Mutations in a nanobody directed at a fish carbonic anhydrase

The target is a carbonic anhydrase from a ray-finned fish (Actinopteri), possibly a single domain of the protein. The binder, a nanobody (VHH), is modelled against a site made of loops, strands and short helical segments.

Target sequence: MDSFNLGTLLLCFFLRWIDGADADSHWTYKDMAQWSKSFPDCGGVWQSPIDVETSALHHDPSLMPVKVVGYHKPGHDPFTLSNNGHTVKMSLPAWQLGGLPWKFTAVQLHFHCGRDWDGSGGLAGGSEHTVDGRRSAAELHVVHYNSDLYPNVSVAQSQRDGLAVLGVLIETGDDNNSAYENIFKYLEFIKYAGQQMPIPSFNVRSLLPTDLGRYFRYNGSLTTPPCYQSVLWTVFAEKVTVSRTQVRT

Starting binder sequence: EVQLLESGGGEVQPGGSLRLSCAASGFTVSVYEMSWYRQAPGKQREWVSTIKKSGRTFYAESVKGRFTISRDNAKNTLYLQMSSLRAEDTAVYYCAKPKYEPKSFHGPPDEGYYWGQGTLVTVKP

Predicted structure:
Amino acid sequence: MDSFNLGTLLLCFFLRWIDGADADSHWTYKDMAQWSKSFPDCGGVWQSPIDVETSALHHDPSLMPVKVVGYHKPGHDPFTLSNNGHTVKMSLPAWQLGGLPWKFTAVQLHFHCGRDWDGSGGLAGGSEHTVDGRRSAAELHVVHYNSDLYPNVSVAQSQRDGLAVLGVLIETGDDNNSAYENIFKYLEFIKYAGQQMPIPSFNVRSLLPTDLGRYFRYNGSLTTPPCYQSVLWTVFAEKVTVSRTQVRT
Amino acid sequence: EVQLLESGGGEVQPGGSLRLSCAASGFTVSVYEMSWYRQAPGKQREWVSTIKKSGRTFYAESVKGRFTISRDNAKNTLYLQMSSLRAEDTAVYYCAKPKYEPKSFHGPPDEGYYWGQGTLVTVKP
């Protein structure tokens, strides 16, 4: 048994291991400089991720606390966890995201912990978004589409005001985060691109920080191809903590 | 086998009206989320309108108030009633049936639908 390799089976190791696997996509993180050739929006001006410079922020008192409806009580059906060759994704029920001008409906969540890609977009170390130049260990994205204006996420993703994405910055600490274990303990069963499995439903609100009222808001893009510039980003100011072992899985 | 046959296109003056039809076979229109898309010369295919199984309708902002999507379950046919037509409405119009539930956050929409051959609408000065 190779114990030092097993001791580093964290989310970020798993995500980097699956990158470049054959999936339903025509891109990898290794070819980021070439993305705009096949996906023109990847060369657009409203790109994500960004570095949030806290000294440059403007307080906007018209912004409302984010409200999540349904997250706490997931219902009876299991969630579907899948490996798409770039990330681990979990499909969500049609829960509602409030505190915005339109109703947004949940679609899925997924994880990022990029490392040592050619430096653009702040991808060294883990998270996609950074705060004052500092990168967190990983990042959770919870994706919603504008269900007032659009019939589904496939249409919405390329449309003005089409998507709202919650970003959660993930740090390491000493204790395991039992909420995140609901996902991480199943990663070994979806090692290869295209695999998926049902997992028991759980309180997804528990993946988000306690304070949903403090966040950074901006208009940007999907962080991967096709990079559609349709995303209203909410990156929570409060970070969540998982154990060092959970992040490195 | 899924088939979608669009008809009703043609030339029309600005401000005019047309009704597009999409005769479907190999499936029942009323049990699927059905859409119209269009593609102007040199442009990417763009979403126009969707009718859900429930009957709820959605429209792109550029056509809202001017176009109406509907279906006739007895004839297994999808319709797009277009009025107050403008030069920018000139395009080939396509009827679309989903292959999959829309699960993917990434990827082009065109790969998720069965398409008809299209019907040309030309709005002339």
């Amino acid at each position: 048994m190779d114990s030092f390799n097993l001791g580093t089976l964290l989310l970020c190791f798993f995500l980097r291991w699956i990158d470049g696997a054959d999936a339903d996509s025509h891109w990898t993180y290794k070819d980021m400089a070439q993305w705009s050739k096949s996906f023109p929006d990847c060369g657009g001006v409203w790109q994500s991720p960004i570095d949030v410079e806290t000294s440059a922020l403007h307080h906007d008192p018209s912004l409302m606390p984010v409200k999540v409806v349904g997250y706490h009580k997931p219902g009876h059906d299991p969630f579907t966890l899948s490996n798409n060759g770039h990330t681990v994704k979990m499909s969500l029920p049609a829960w509602q995201l409030g505190g915005l001008p339109w109703k947004f409906t949940a679609v899925q969540l997924h994880f990022h912990c990029g490392r040592d890609w050619d430096g653009s977009g702040g991808l060294a170390g883990g998270s996609e978004h950074t705060v004052d130049g500092r990168r967190s260990a990983a990042e959770l994205h919870v994706v919603h589409y504008n269900s007032d204006l659009y019939p589904n996420v496939s249409v919405a993703q390329s449309q003005r005001d089409g998507l709202a994405v919650l970003g959660v910055l993930i740090e390491t600490g000493d204790d395991n985060n039992s909420a995140y274990e609901n996902i991480f303990k199943y990663l070994e069963f979806i090692k290869y691109a295209g695999q998926q499995m049902p997992i028991p439903s759980f309180n997804v609100r528990s993946l988000l920080p306690t304070d949903l009222g403090r966040y950074f808001r901006y208009n940007g893009s999907l962080t991967t191809p096709p990079c559609y510039q349709s995303v209203l980003w909410t990156v929570f100011a409060e970070k969540v903590t998982v154990s060092r072992t959970q992040v490195r899985t | 086998e899924v088939q979608l046959l669009e008809s009703g296109g043609g030339e029309v003056q600005p401000g005019g009206s047309l009704r597009l039809s999409c005769a479907a076979s190999g499936f029942t229109v009323s049990v699927y989320e059905m859409s119209w898309y269009r593609q102007a010369p040199g442009k990417q295919r763009e979403w126009v309108s969707t009718i859900k199984k429930s009957g709820r309708t959605f429209y792109a902002e550029s056509v809202k108030g001017r176009f109406t999507i509907s279906r006739d379950n007895a004839k297994n046919t999808l319709y797009l009633q277009m009025s107050s037509l403008r030069a920018e409405d000139t395009a080939v119009y396509y009827c679309a049936k989903p292959k999959y539930e829309p699960k993917s956050f990434h990827g082009p929409p065109d790969e998720g639908y069965y398409w008809g051959q299209g019907t040309l609408v030309t709005v002339k000065p």

All structures and outcomes here are computed, and none is measured experimentally. Numbering runs sequentially along each chain and follows no antibody scheme.

At the start, binder Trp47, Thr50, Lys52 and Phe58 gather around target Pro151, and binder Glu33 hydrogen-bonds to target Asn152. In the binder's CDR3 loop, Phe105 rests against target Leu163 and Leu222, and the Gly107 backbone hydrogen-bonds to target Gln157. Each trial is compared with the parent sequence, meaning the best design up to that point.

Trial 1 changes glutamate 33 to proline and phenylalanine 105 to tyrosine, which is predicted to render the binder less potent. The variant has no reliable placement on the target. Proline cannot reproduce the glutamate side chain's hydrogen bonding to target Asn152, and tyrosine adds a polar hydroxyl to a ring lying against target leucines. Either could be responsible, and neither is kept.

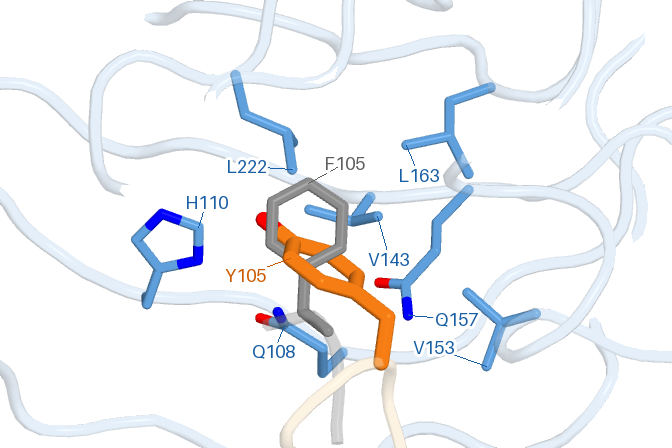
Phenylalanine 105 to tyrosine, with the old side chain gray, the new one orange, and target residues including Leu163 and Leu222 blue. These views use one predicted model apiece and draw its polar contacts as dashes; the text follows the consensus of the predictions, so the two can differ.

In trial 2, phenylalanine 58 to tyrosine is computed to be neutral for binding. This CDR2 ring still lies against target Leu149, Tyr150 and Pro151, and it gains a hydrogen bond to the backbone of target Ser147. That bond may only repay the cost of taking the hydroxyl out of water. Phenylalanine stays.

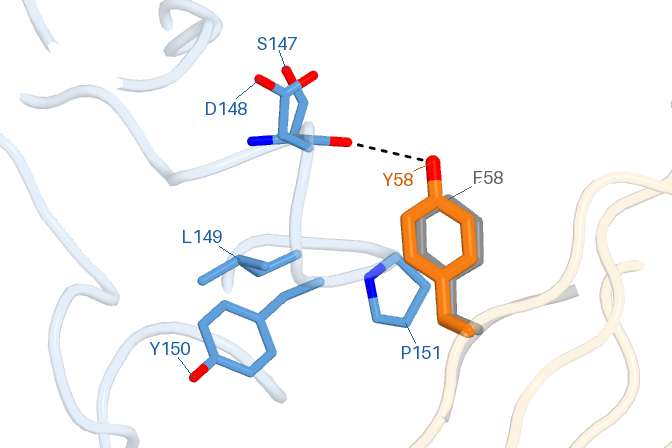
Phenylalanine 58 to tyrosine, beside target Ser147 through Pro151.

Trial 3 changes serine 104 to alanine, and predicted binding is about unchanged. The CDR3 serine only grazes target Lys89 and Val153, and alanine makes no persistent contact, so the hydroxyl seems to contribute little in this parent sequence. Serine is retained.

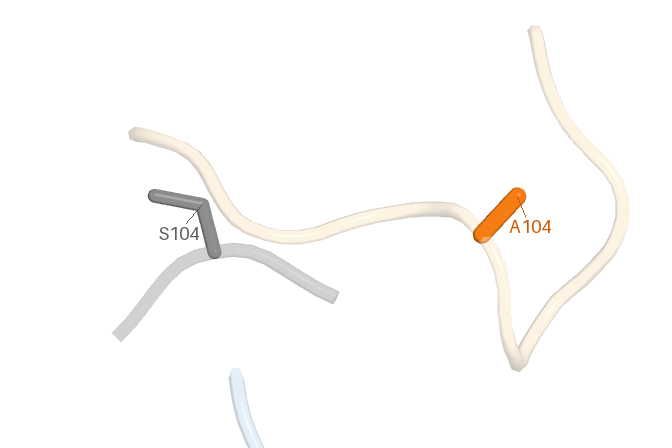
Serine 104 to alanine, with the old binder overlaid on the new pose and no target residue near enough to draw.

With phenylalanine 58 changed to alanine in trial 4, the binder is expected to bind far worse. No dependable pose emerges. A methyl group probably leaves bare the surface of target Leu149, Tyr150 and Pro151 that the ring covers. The mutation is dropped.

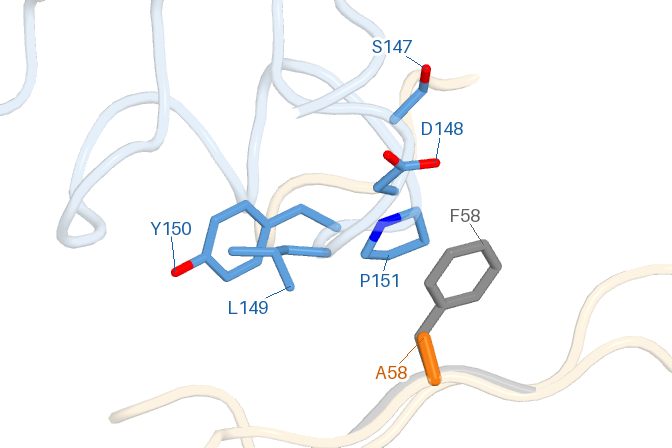
Phenylalanine 58 to alanine, overlaid on the earlier design's pose beside target Ser147 through Pro151.

The mutation in trial 5 is phenylalanine 58 to isoleucine, and modelled binding is greatly weakened relative to the parent sequence. Again the binder cannot be placed with confidence. Hydrophobicity alone appears insufficient here, perhaps because the shorter, branched side chain cannot span target Leu149 to Pro151 as the ring does. The parent sequence stands.

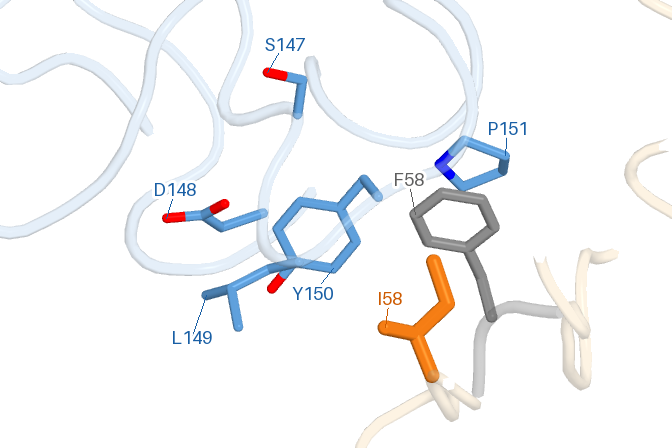
Phenylalanine 58 to isoleucine, with target Ser147 through Pro151.

In trial 6, the variant with threonine 50 to valine and proline 102 to histidine is predicted to be a far worse binder than the parent sequence. Its pose is uncertain. In the parent sequence, CDR2 Thr50 touches target Pro151, while CDR3 Pro102 has no stable contact. Valine removes a hydroxyl and histidine frees a constrained backbone, but their effects cannot be separated. Both are discarded.

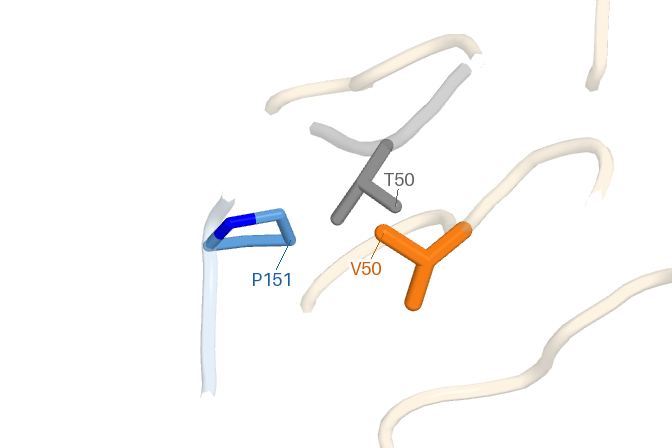
Threonine 50 to valine, next to target Pro151.

Trial 7, proline 102 to asparagine, renders the binder less potent in the prediction. Contacts do not explain this, since the proline has no lasting partner and the variant has no trustworthy pose. Asparagine may give up loop rigidity without gaining an interaction in return. The mutation is not kept.

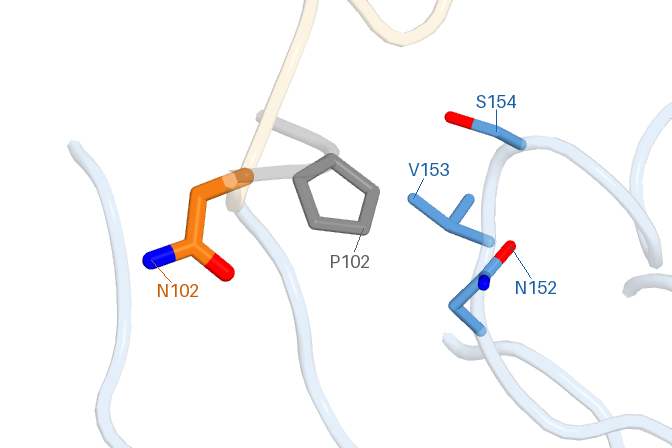
Proline 102 to asparagine, with target Asn152, Val153 and Ser154.

In trial 8, histidine 106 to leucine is computed to be favorable for binding. Where histidine only brushes target Gln157, leucine packs against both Gln157 and Val143, suggesting that a nonpolar side chain suits this CDR3 position. Hydrogen bonds also appear from the binder's Phe105 backbone to target Ser154 and from binder Glu111 to target His26. Leu106 enters the parent sequence.

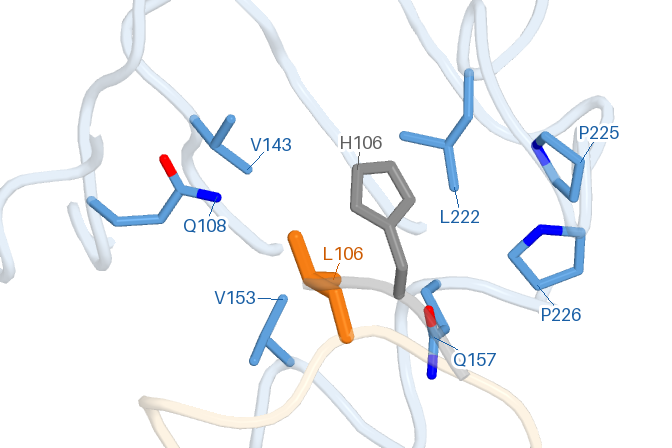
Histidine 106 to leucine, among target residues including Val143, Gln157 and Leu222.

Trial 9 changes phenylalanine 58 to methionine, after which predicted binding is essentially unchanged. Methionine reaches the same target residues, Leu149, Tyr150 and Pro151, so a long, flexible, nonpolar chain can apparently stand in for the ring. The parent sequence keeps Phe58.

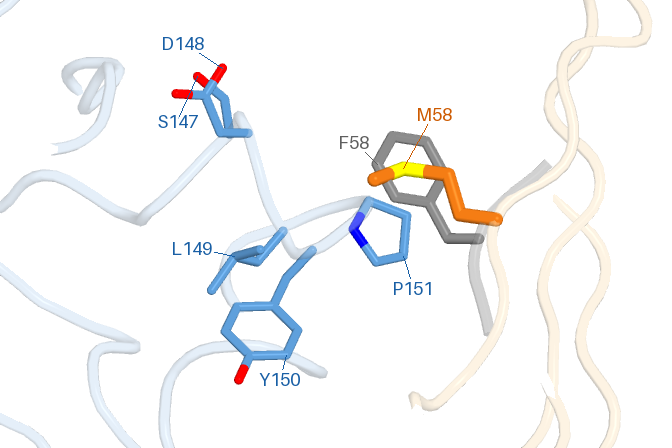
Phenylalanine 58 to methionine, alongside target Ser147 through Pro151.

With lysine 103 changed to leucine in trial 10, the binder is expected to bind better. The CDR3 lysine has no consistent contact, whereas leucine settles against target Asn152. Binder Glu33 now packs against that asparagine too, and binder Ser104 hydrogen-bonds to target Lys89. Added packing may help, as may removing a positive charge from a loop that approaches a target lysine. Leu103 is carried forward.

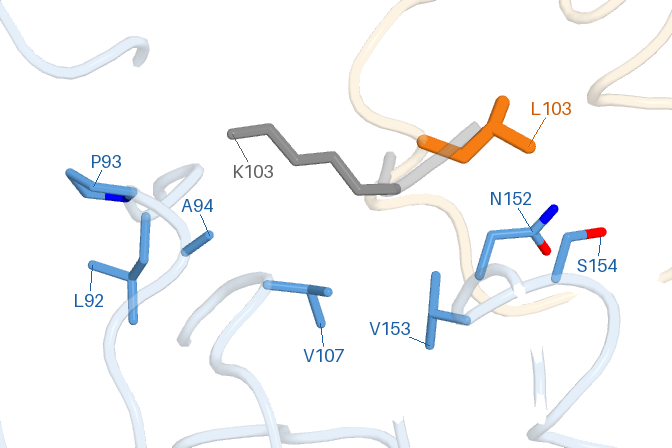
Lysine 103 to leucine, with target residues including Val107, Asn152 and Val153.

The mutations in trial 11 are phenylalanine 58 to leucine and glutamate 111 to threonine, and modelled binding is weakened. Leucine holds target Pro151 but loses Leu149 and Tyr150. Threonine gives up the CDR3 glutamate's hydrogen bond and packing with target His26, and binder Glu33 stops packing against target Asn152. Both mutated positions lose contacts, so neither takes the blame alone. The parent sequence is unchanged.

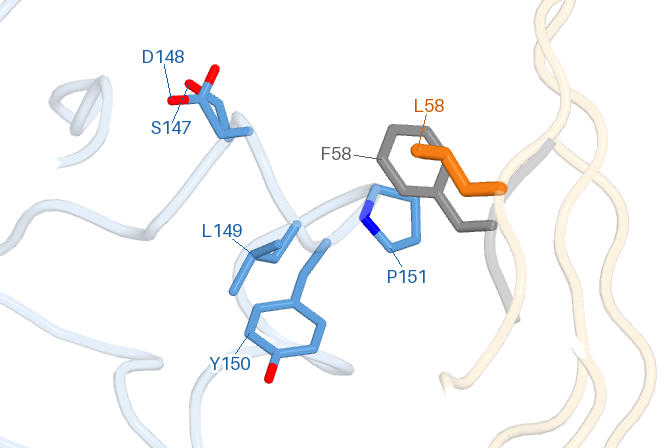
Phenylalanine 58 to leucine, near target Ser147 through Pro151.

In trial 12, the phenylalanine 105 to asparagine variant is predicted to be a better binder than the parent sequence. By now the ring has left its starting contacts and only skims target Lys89, Val153, Ser154 and Gln157. Asparagine hydrogen-bonds to Lys89, and a small amide plausibly fits these mostly polar neighbors better. The gain comes despite loss of the hydrogen bond between binder Glu111 and target His26. Asn105 is kept.

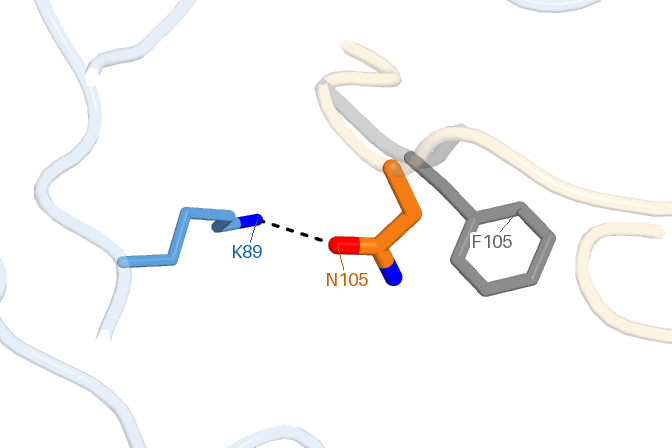
Phenylalanine 105 to asparagine, with target Lys89.

Trial 13 changes proline 102 to aspartate and glycine 112 to leucine, which is predicted to render the binder more potent. Neither original CDR3 residue has a steady target partner. Aspartate forms a salt bridge with target Lys89 and a hydrogen bond to Ser91, while leucine lightly touches target Ser154 and Gln157. New packing joins binder Gln44, Ser104 and Leu106 to target Pro40, Gln108 and Leu222, respectively, though binder Glu33 loses its packing against target Asn152.

Aspartate's charge may offer what asparagine could not in trial 7, but the parent sequence differs and Leu112 may contribute. Both mutations are carried forward.

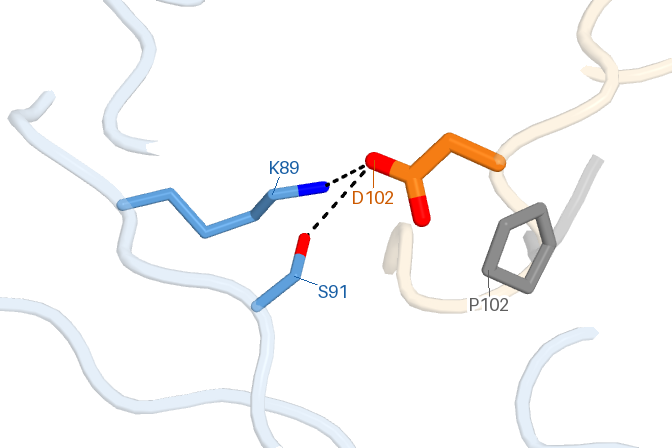
Proline 102 to aspartate, with the old binder overlaid on the new pose beside target Lys89 and Ser91.

In trial 14, phenylalanine 58 to isoleucine is computed to be neutral for binding. Isoleucine keeps only target Pro151 of the ring's partners, and binder Gln44 loses target Pro40. The same mutation is very costly in trial 5, so the remodelled CDR3 may have made the interface less dependent on position 58. Phe58 remains.

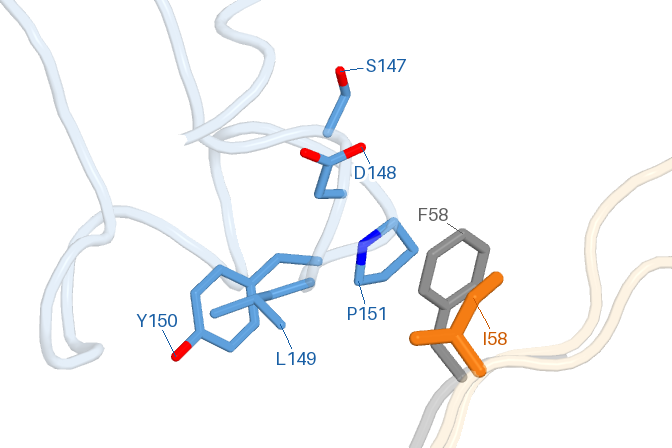
Phenylalanine 58 to isoleucine, shown with target Ser147 through Pro151.

Trial 15 changes valine 31 to aspartate and tyrosine 113 to leucine, and predicted binding stays about the same. Neither residue at CDR1 position 31 engages the target steadily. Leucine loses the tyrosine's packing against target Ser154, which seems dispensable unless the mutations offset each other. Neither is adopted.

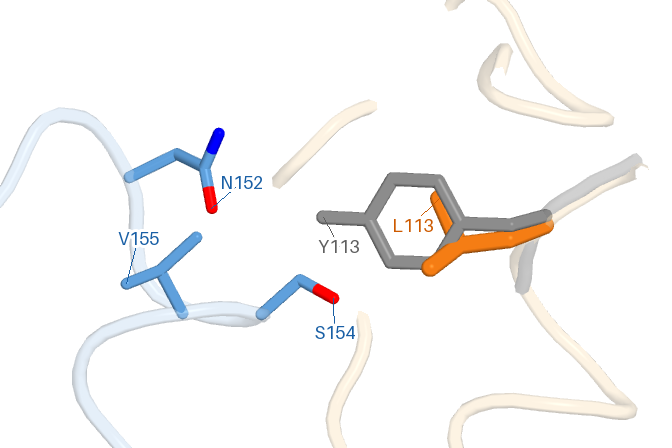
Tyrosine 113 to leucine, with target Asn152, Ser154 and Val155.

The best design is the variant from trial 13, which differs from the start by Asp102, Leu103, Asn105, Leu106 and Leu112, all in CDR3. It is predicted to bind far better than the starting binder, and its interface is modelled with confidence.

Final binder sequence: EVQLLESGGGEVQPGGSLRLSCAASGFTVSVYEMSWYRQAPGKQREWVSTIKKSGRTFYAESVKGRFTISRDNAKNTLYLQMSSLRAEDTAVYYCAKPKYEDLSNLGPPDELYYWGQGTLVTVKP

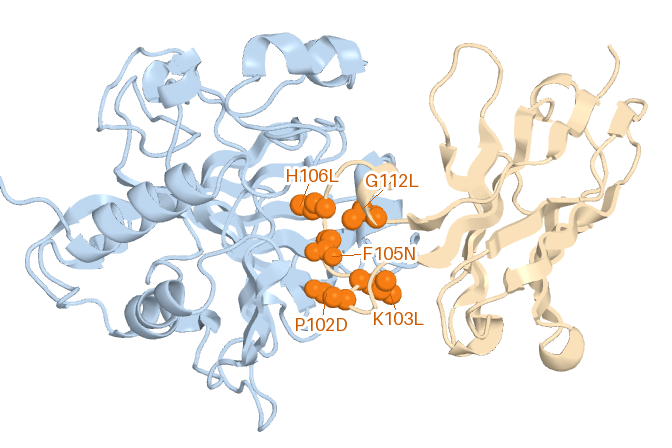
The final complex, with the target pale blue, the binder pale orange, and side chains that differ from the start as orange spheres.

Against this target, the predictions favor a binder that covers the Leu149 to Asn152 loop. Binder Trp47, Thr50 and Phe58 supply packing, while Lys52 and Glu33 hydrogen-bond to the target's Pro151 backbone and Asn152, respectively. Position 58 accepts an aromatic or long nonpolar side chain, with tyrosine and methionine each matching phenylalanine.

In CDR3, the predictions favor polar partners around target Lys89: Asn105, Ser104 and an acidic Asp102, the last tested only together with Leu112. They also favor leucine at 106, against target Val143, Gln157 and Leu222, and leucine over lysine at 103, although that direct contact does not persist in the final model. Binder Gly107 and Glu111 hydrogen-bond to target Gln157 and His26 in that model, and binder Pro108 lies against target Phe39 and Pro226.

The predictions argue against alanine or isoleucine at 58 while CDR3 is lightly anchored, and against asparagine in place of proline at 102. They also disfavor the pairs Pro33 with Tyr105, Val50 with His102, and Leu58 with Thr111, without showing which member of each does the harm.